Substitutions in a nanobody modelled against a DUF4258 protein

A phenylalanine stands out at this site on the target, a DUF4258 domain-containing protein from Pseudomonas aeruginosa. Its ring lies among leucines and alanines on the strands, near a helix bearing a lysine and a histidine. Every structure and binding outcome here comes from computation, not measurement.

Target sequence: MATLPVSIDKLTELVNAKAVKNADDILITKHCELRMDERGINRREVWTCLRRGCVCSEPTFDTDKGSWTFKFQEPAPRNIICVVVAVQFDESGEALFVLTAYEV

Starting nanobody sequence: EVQLQESGGGLVQAGGSLRLSCAASGRTSSNYAMGWFRQAPGKEREFVAEIELRYDFTYYADSVKGRFTISRDNAKNTVYLQMNSLKPEDTAVYYCAAWNVITSSLDYWGQGTQVTVSS

A model of the two together, with the target as the first chain:
Amino acid sequence: MATLPVSIDKLTELVNAKAVKNADDILITKHCELRMDERGINRREVWTCLRRGCVCSEPTFDTDKGSWTFKFQEPAPRNIICVVVAVQFDESGEALFVLTAYEV
Amino acid sequence: EVQLQESGGGLVQAGGSLRLSCAASGRTSSNYAMGWFRQAPGKEREFVAEIELRYDFTYYADSVKGRFTISRDNAKNTVYLQMNSLKPEDTAVYYCAAWNVITSSLDYWGQGTQVTVSS
Repeated sequence: MATLPVSIDKLTELVNAKAVKNADDILITKHCELRMDERGINRREVWTCLRRGCVCSEPTFDTDKGSWTFKFQEPAPRNIICVVVAVQFDESGEALFVLTAYEV
Repeated sequence: EVQLQESGGGLVQAGGSLRLSCAASGRTSSNYAMGWFRQAPGKEREFVAEIELRYDFTYYADSVKGRFTISRDNAKNTVYLQMNSLKPEDTAVYYCAAWNVITSSLDYWGQGTQVTVSS
């Protein structure tokens, strides 16, 4: 059984820090881009959510992908979108994937 | 520059299986993903599945999740789409594509391979 290697608060900090300091290392799936285009959500809105938001769902481990998936959202009243992300932890650090975004 | 060659399409009965292959030749990097799109007559091309080549991260359209599996063979620079439990609705021309995961532009397309699922 996979165990999240960091606390929820630390997970929030990792995502925030990556969005602030390493934004060009954040990977986006083609599916996510297609959904953002359909929904009129741009990359700036998504990255702002990653910078200022927090984990807002219990992270679940996806054994097929080897990643932890969770929802990320700014607190009210700025909670206009939700961003679904996946994190893989490995020996060199962590990889962050943006899977989808939608209006709340 | 990358060139893509699909193979493995054909005619199959509903409930059957096919495996599509997409061989990539030319220059590739760890910043590329490969995937499959499909287009049925009279419809727009739609996303099917993708695999990111550095982390092997996969993603599937809801309509194929659980039935299709994307995988790759690093030694042969080849991506596969295993299609199980095929339905008539899966009938389409299937296109392989490759793109840079940082810039997200679709840079390269194959010519497509026909998959026909009969009832």

Numbering runs sequentially along each chain, without an antibody scheme. At the start, the binder's CDR2 loop covers that phenylalanine, target Phe97, and extends to the helix at Lys30 and His31. Binder framework residue Phe47 also rests on the helix, while CDR3 meets target Leu27, Lys30 and Glu33. Substitutions are always in the binder, and each variant is built on and compared with the best design so far.

1. The first variant combines Tyr55Asp and Thr58Val in CDR2 with Leu106Pro in CDR3. Tyr55 lies against target Leu27, Ala95 and Phe97, Thr58 grazes Lys65, and Leu106 has no steady partner. Predicted binding deteriorates sharply, and no reliable pose emerges. A carboxylate facing nonpolar residues is a plausible cause, but the effects cannot be separated. The starting design stays.

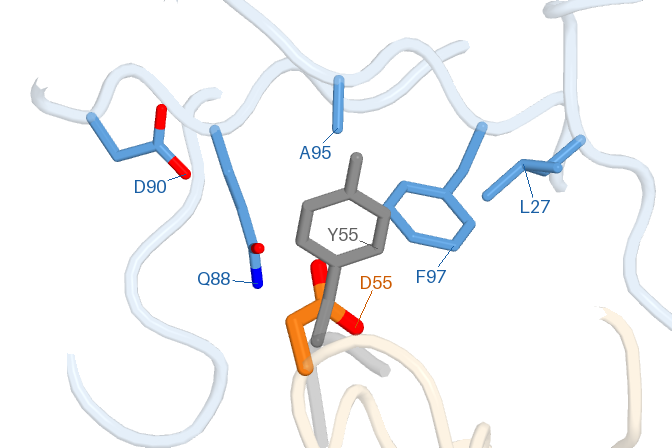
Tyr55Asp, laid onto the earlier design's pose, near target Leu27, Ala95 and Phe97, with the old side chain gray, the new one orange and target residues blue. Here and below, any dashes link polar atoms that lie close in one sampled model; only those that persist from model to model count as bonds in the text.

2. Glu52Phe replaces a CDR2 glutamate that rests on target Phe97. The variant's predicted affinity comes out ahead. Phe52 keeps that contact and adds target Leu27 and Thr29. Nearby, binder Phe57 trades Thr29 for Gln88, and binder Tyr59 reaches Leu99. A ring probably suits this nonpolar surface better than a charge, which is costly to strip of water. Phe52 is carried forward.

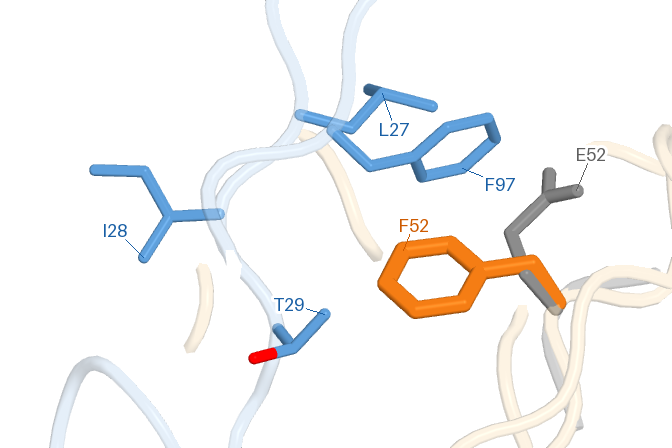
Glu52Phe with target Leu27, Ile28, Thr29 and Phe97.

3. Glu50Val changes a CDR2 residue that lies along target Thr29 and Lys30 and hydrogen-bonds to the backbone of Lys30 and His31. With this substitution, the nanobody is expected to bind far worse, and it has no dependable placement. Valine's side chain cannot accept hydrogen bonds, so an anchor on the helix is probably lost. Glu50 stays.

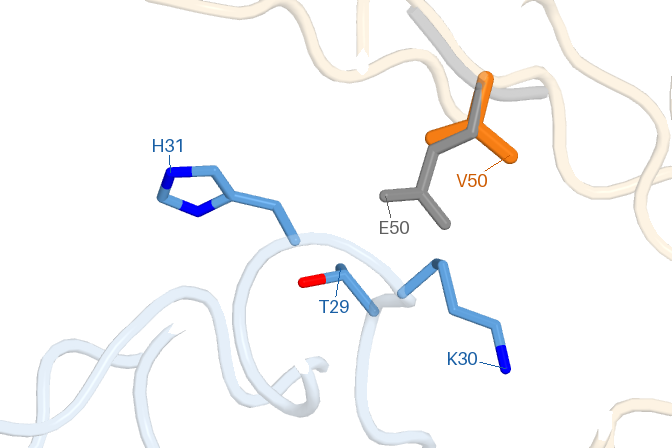
Glu50Val, laid onto the earlier design's pose, with target Thr29, Lys30 and His31.

4. Phe57Ala removes a CDR2 ring that spans target Lys65, Ala86, Gln88, Phe97 and Leu99. This renders the binder much weaker in the prediction. Ala57 touches only Phe97, while binder Tyr59 leaves target His31 for Thr29, Lys65 and Phe97. A methyl group apparently cannot fill the ring's space, and the neighbor's new contacts do not compensate. Phe57 stays.

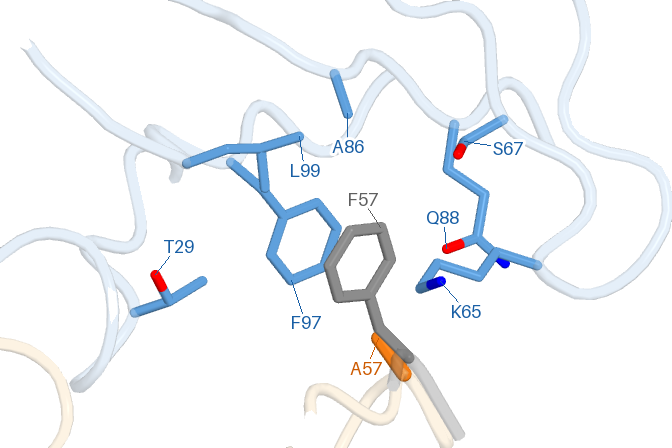
Phe57Ala with target Lys65, Ala86, Gln88, Phe97 and Leu99.

5. Phe57Thr comes with Val101Lys and Ser104Arg in CDR3. Phe57 covers the patch around target Phe97, Val101 brushes Leu27, and Ser104 hydrogen-bonds to Glu33 and Arg43. The computed change in binding is a large decrease, with no trustworthy pose. Losing the ring could be enough, given variant 4, though new positive charges near target Leu27 and Arg43 may contribute. None is kept.

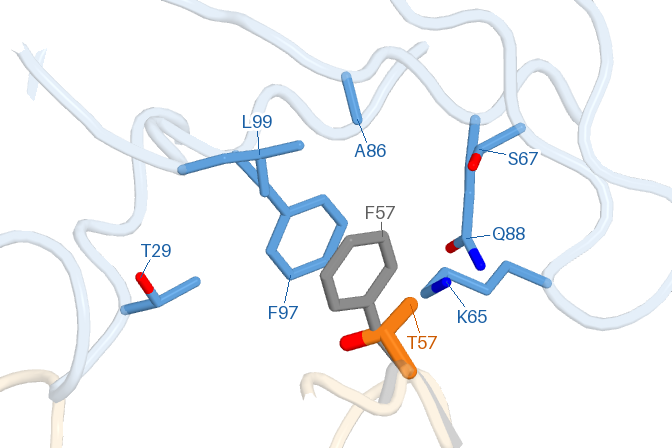
Phe57Thr, laid onto the earlier design's pose, with target Ala86, Phe97 and Leu99.

6. Glu50Asp shortens the side chain that hydrogen-bonds to the backbone of target Lys30 and His31. Introduce it and the prediction is a steep decline in binding, with the pose left uncertain. Aspartate keeps the charge and lacks just one methylene group. Taken with the valine result, this suggests that the position needs both a hydrogen-bond acceptor and enough length to deliver it. Glu50 remains.

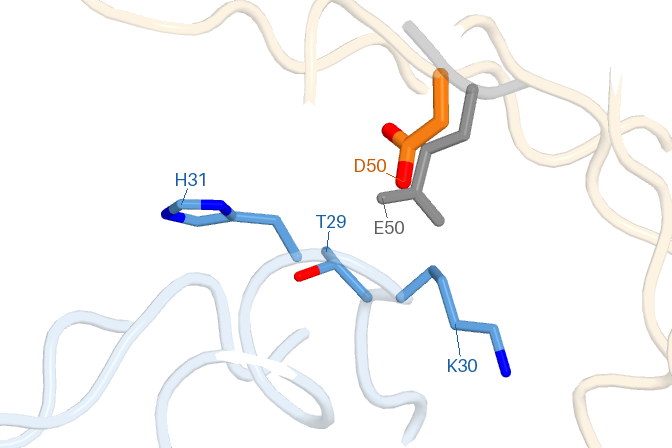
Glu50Asp with target Thr29, Lys30 and His31.

7. Tyr55Phe takes the hydroxyl off the ring that meets target Leu27, Ala95 and Phe97. Relative to the best design so far, modelled binding deteriorates. Phe55 keeps the same partners, and binder Ile102 gains a contact with target Asp24, so the contacts do not explain the loss. A polar group on this ring may be useful. Tyr55 stays.

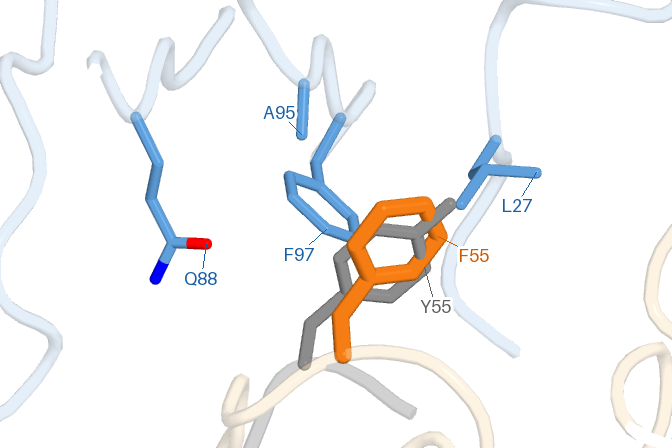
Tyr55Phe with target Leu27, Gln88, Ala95 and Phe97.

8. Glu50Ser, Phe57Ile and Tyr59Trp all fall in CDR2. Glu50 bonds to the target's helix backbone, Phe57 sits on the strands, and Tyr59 contacts His31 and Leu99. The variant's predicted affinity comes out far behind, and it cannot be placed with confidence. Shortening residue 50 and shrinking residue 57 each proved costly alone, so little can be learned about Trp59. All are discarded.

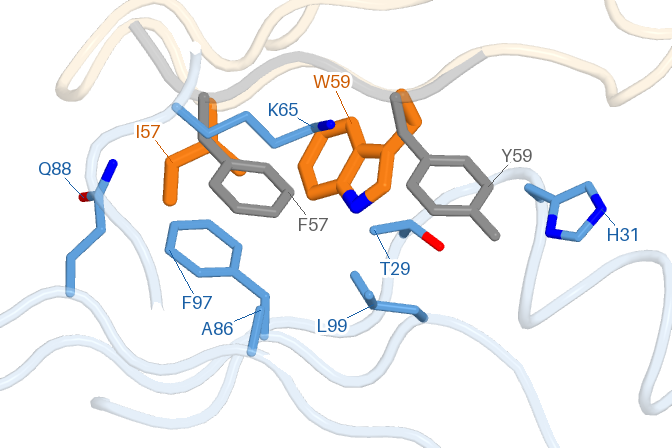
Phe57Ile and Tyr59Trp, laid onto the earlier design's pose, with target His31, Lys65, Phe97 and Leu99.

9. Ile102Arg alters a CDR3 residue that has no steady target contact in the best design so far. If it is made, the binder is expected to bind better. Arg102 lies against target Asp24 and forms a salt bridge with it. A long, positively charged side chain seems to recruit an acidic residue that isoleucine leaves largely unused. Arg102 is carried forward alongside Phe52.

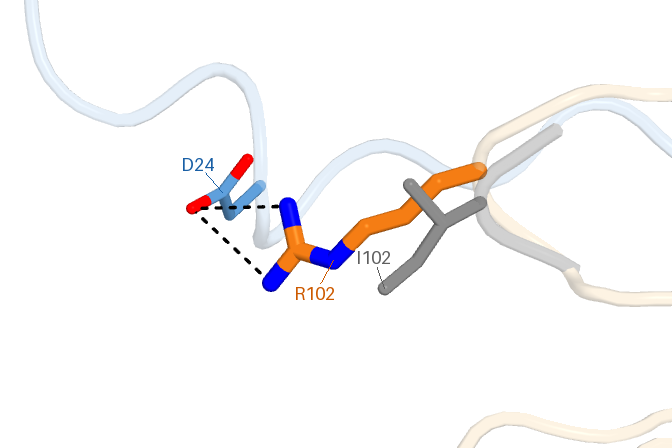
Ile102Arg with target Asp24.

10. Thr103Ser trims a methyl group from the next CDR3 residue, which has no consistent partner on the target. This leaves the binder about as potent as before in the prediction. Ser103 makes no steady contact either, so the methyl probably does little for the interface. Thr103 is retained.

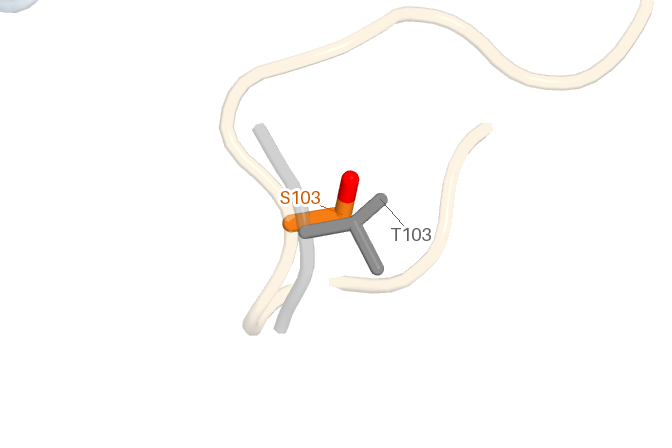
Thr103Ser, with no target residue close enough to be drawn.

11. Thr28Ile and Met34Ile in CDR1 accompany Val101Ile in CDR3. Of the original residues, only Val101 steadily touches the target, at Leu27. The computed change in binding is an increase. Ile101 still meets Leu27, and the CDR1 isoleucines make no steady contact. The larger side chain might fit Leu27 more snugly, or the CDR1 changes might support the loops, but no variant isolates either effect. All three are carried forward.

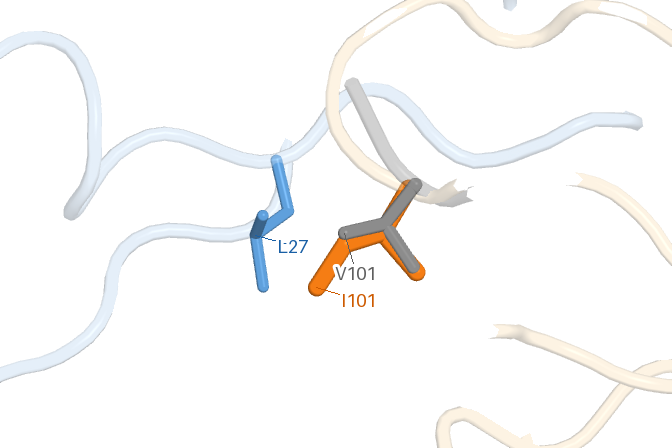
Val101Ile with target Leu27.

12. Phe57Trp enlarges the ring lying over target Lys65, Ala86, Gln88, Phe97 and Leu99. What follows is a decline in predicted binding. Trp57 gains Thr29 and a hydrogen bond to Ser67 but gives up Ala86 and Gln88. Since alanine also fares worse, the space appears to fit phenylalanine, and an extra hydrogen bond need not repay altered packing. Phe57 stays.

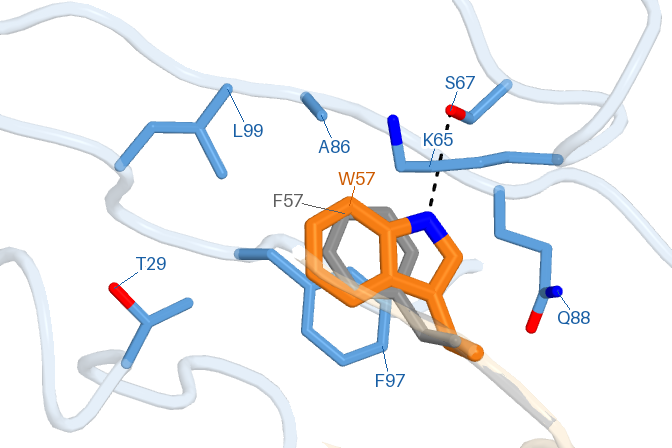
Phe57Trp with target Thr29, Ser67, Ala86, Gln88 and Phe97.

13. This variant carries Tyr55Leu, Phe57Ser and Thr103Asp. Both CDR2 rings contact target Phe97 and its neighbors, while Thr103 now lightly touches Glu33 and Arg43. Modelled binding deteriorates severely, and no credible pose is found. Removing both rings probably strips much of the cover from the target's strands, although each substitution's share is unknown. None is kept.

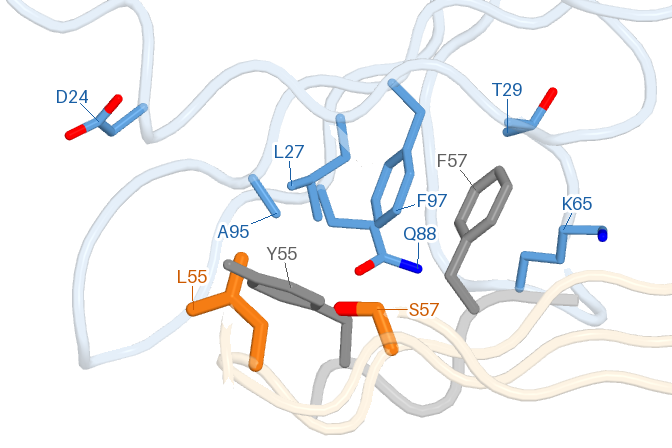
Phe57Ser and Tyr55Leu with target Leu27, Lys65, Ala95 and Phe97.

14. Thr58Ile changes a CDR2 residue that only skims target Lys65. Set against the best design so far, the predicted affinity comes out about even. Ile58 is just as marginal a contact, so added nonpolar bulk seems to find little to cover. This tolerance also makes Thr58Val a less likely cause of the loss in variant 1. Thr58 remains.

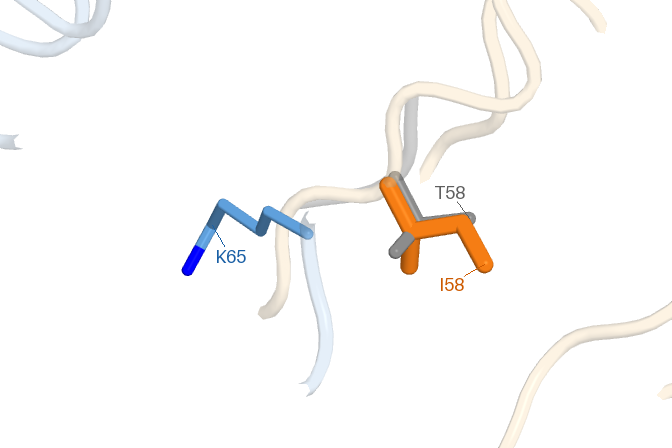
Thr58Ile with target Lys65.

15. Arg102Leu replaces the arginine resting on target Asp24, a contact that by this stage is modelled without a steady salt bridge. With leucine there, the nanobody is expected to bind worse. Leu102 still touches Asp24 but offers it neither charge nor a hydrogen-bond donor. As with the original isoleucine, hydrocarbon seems a poorer match for a carboxylate. Arg102 stays.

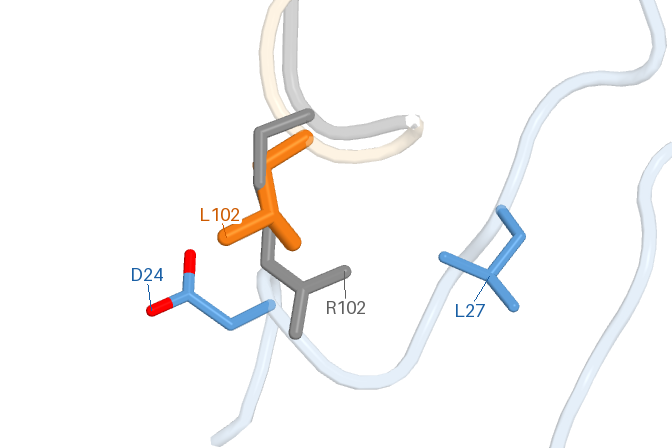
Arg102Leu with target Asp24 and Leu27.

16. Tyr55His, Tyr59Leu and Arg102Gln are made together. Tyr55 meets target Leu27, Ala95 and Phe97, Tyr59 meets His31 and Leu99, and Arg102 meets Asp24. The set leaves predicted binding neither clearly stronger nor weaker. His55 loses Ala95 but adds a backbone hydrogen bond with Gln88, and Leu59 exchanges His31 for Thr29. Gln102 stays against Asp24 and hydrogen-bonds to its backbone. Polar alternatives may therefore serve at 55 and 102, though gains could be masking losses. The set is not adopted.

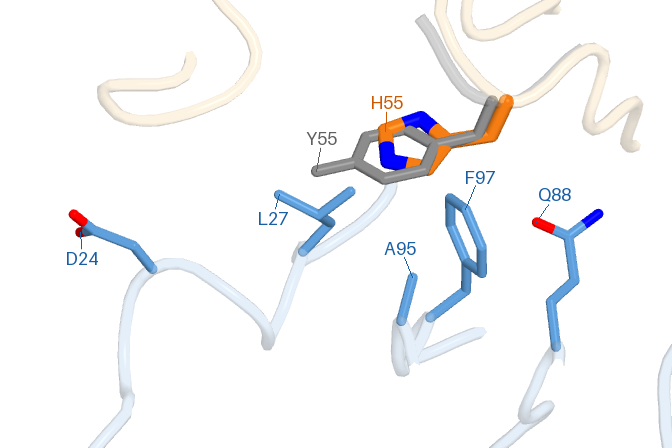
Tyr55His with target Leu27, Gln88, Ala95 and Phe97.

17. Ser104Gly removes the side chain of a CDR3 residue that now has a backbone hydrogen bond with target Lys30 and a hydrogen bond to Arg43. The computed change in binding is negligible. Gly104 keeps the Lys30 bond and loses the one to Arg43, which suggests that the latter adds little, perhaps because water can replace it. Ser104 is retained.

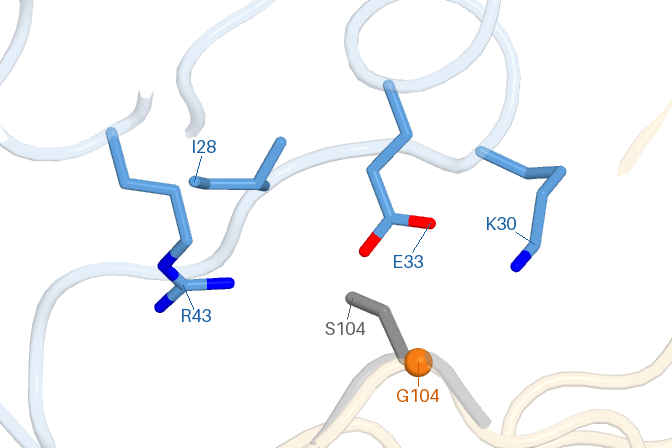
Ser104Gly with target Lys30, Glu33 and Arg43.

18. Leu106Trp enlarges a CDR3 residue that, in the best design so far, leans on target Lys30. Make this substitution and predicted binding declines. Trp106 still contacts Lys30 and gains no other partner. The contacts leave the loss unexplained, though the bulky ring may crowd a spot that binder Glu50 and Trp99 also approach. Leu106 stays.

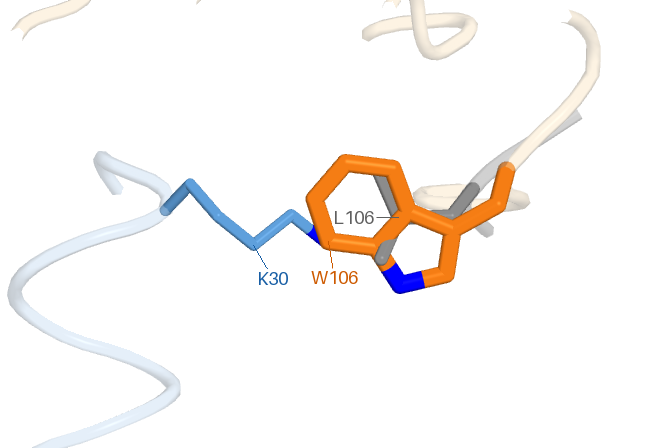
Leu106Trp with target Lys30.

The best design overall is variant 11, which carries Thr28Ile, Met34Ile, Glu52Phe, Val101Ile and Ile102Arg. Its interface is modelled with confidence, and its predicted binding is far better than that of the starting nanobody.

Final sequence: EVQLQESGGGLVQAGGSLRLSCAASGRISSNYAIGWFRQAPGKEREFVAEIFLRYDFTYYADSVKGRFTISRDNAKNTVYLQMNSLKPEDTAVYYCAAWNIRTSSLDYWGQGTQVTVSS

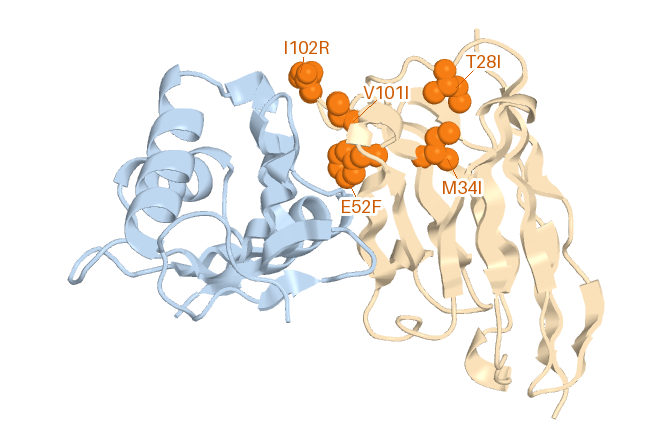
The whole final complex, with the target pale blue, the binder pale orange and the side chains that differ from the start as orange spheres.

On the target's strands, the predictions favor a cluster of binder rings around Phe97. Phenylalanine is preferred to glutamate at 52, and to both alanine and tryptophan at 57. Position 55 does better with tyrosine than phenylalanine, while histidine is tolerated in one combination. Isoleucine at 101 covers target Leu27, although its individual benefit is unproven.

At the target's helix, the predictions favor glutamate at binder position 50, long enough to hydrogen-bond to the backbone of Lys30 and His31. Binder Phe37, Phe47, Tyr59, Trp99 and Leu106 pack against the same helix, though the phenylalanines and Trp99 are never varied. Opposite target Asp24, position 102 does best with arginine among the single substitutions, and glutamine is a possible alternative. Positions 58, 103 and 104 accept the modest changes tried singly.

The changes to avoid, by these predictions, are shortening Glu50, shrinking or enlarging Phe57, removing the hydroxyl of Tyr55, returning a charge to 52, placing a purely nonpolar side chain at 102 and putting tryptophan at 106.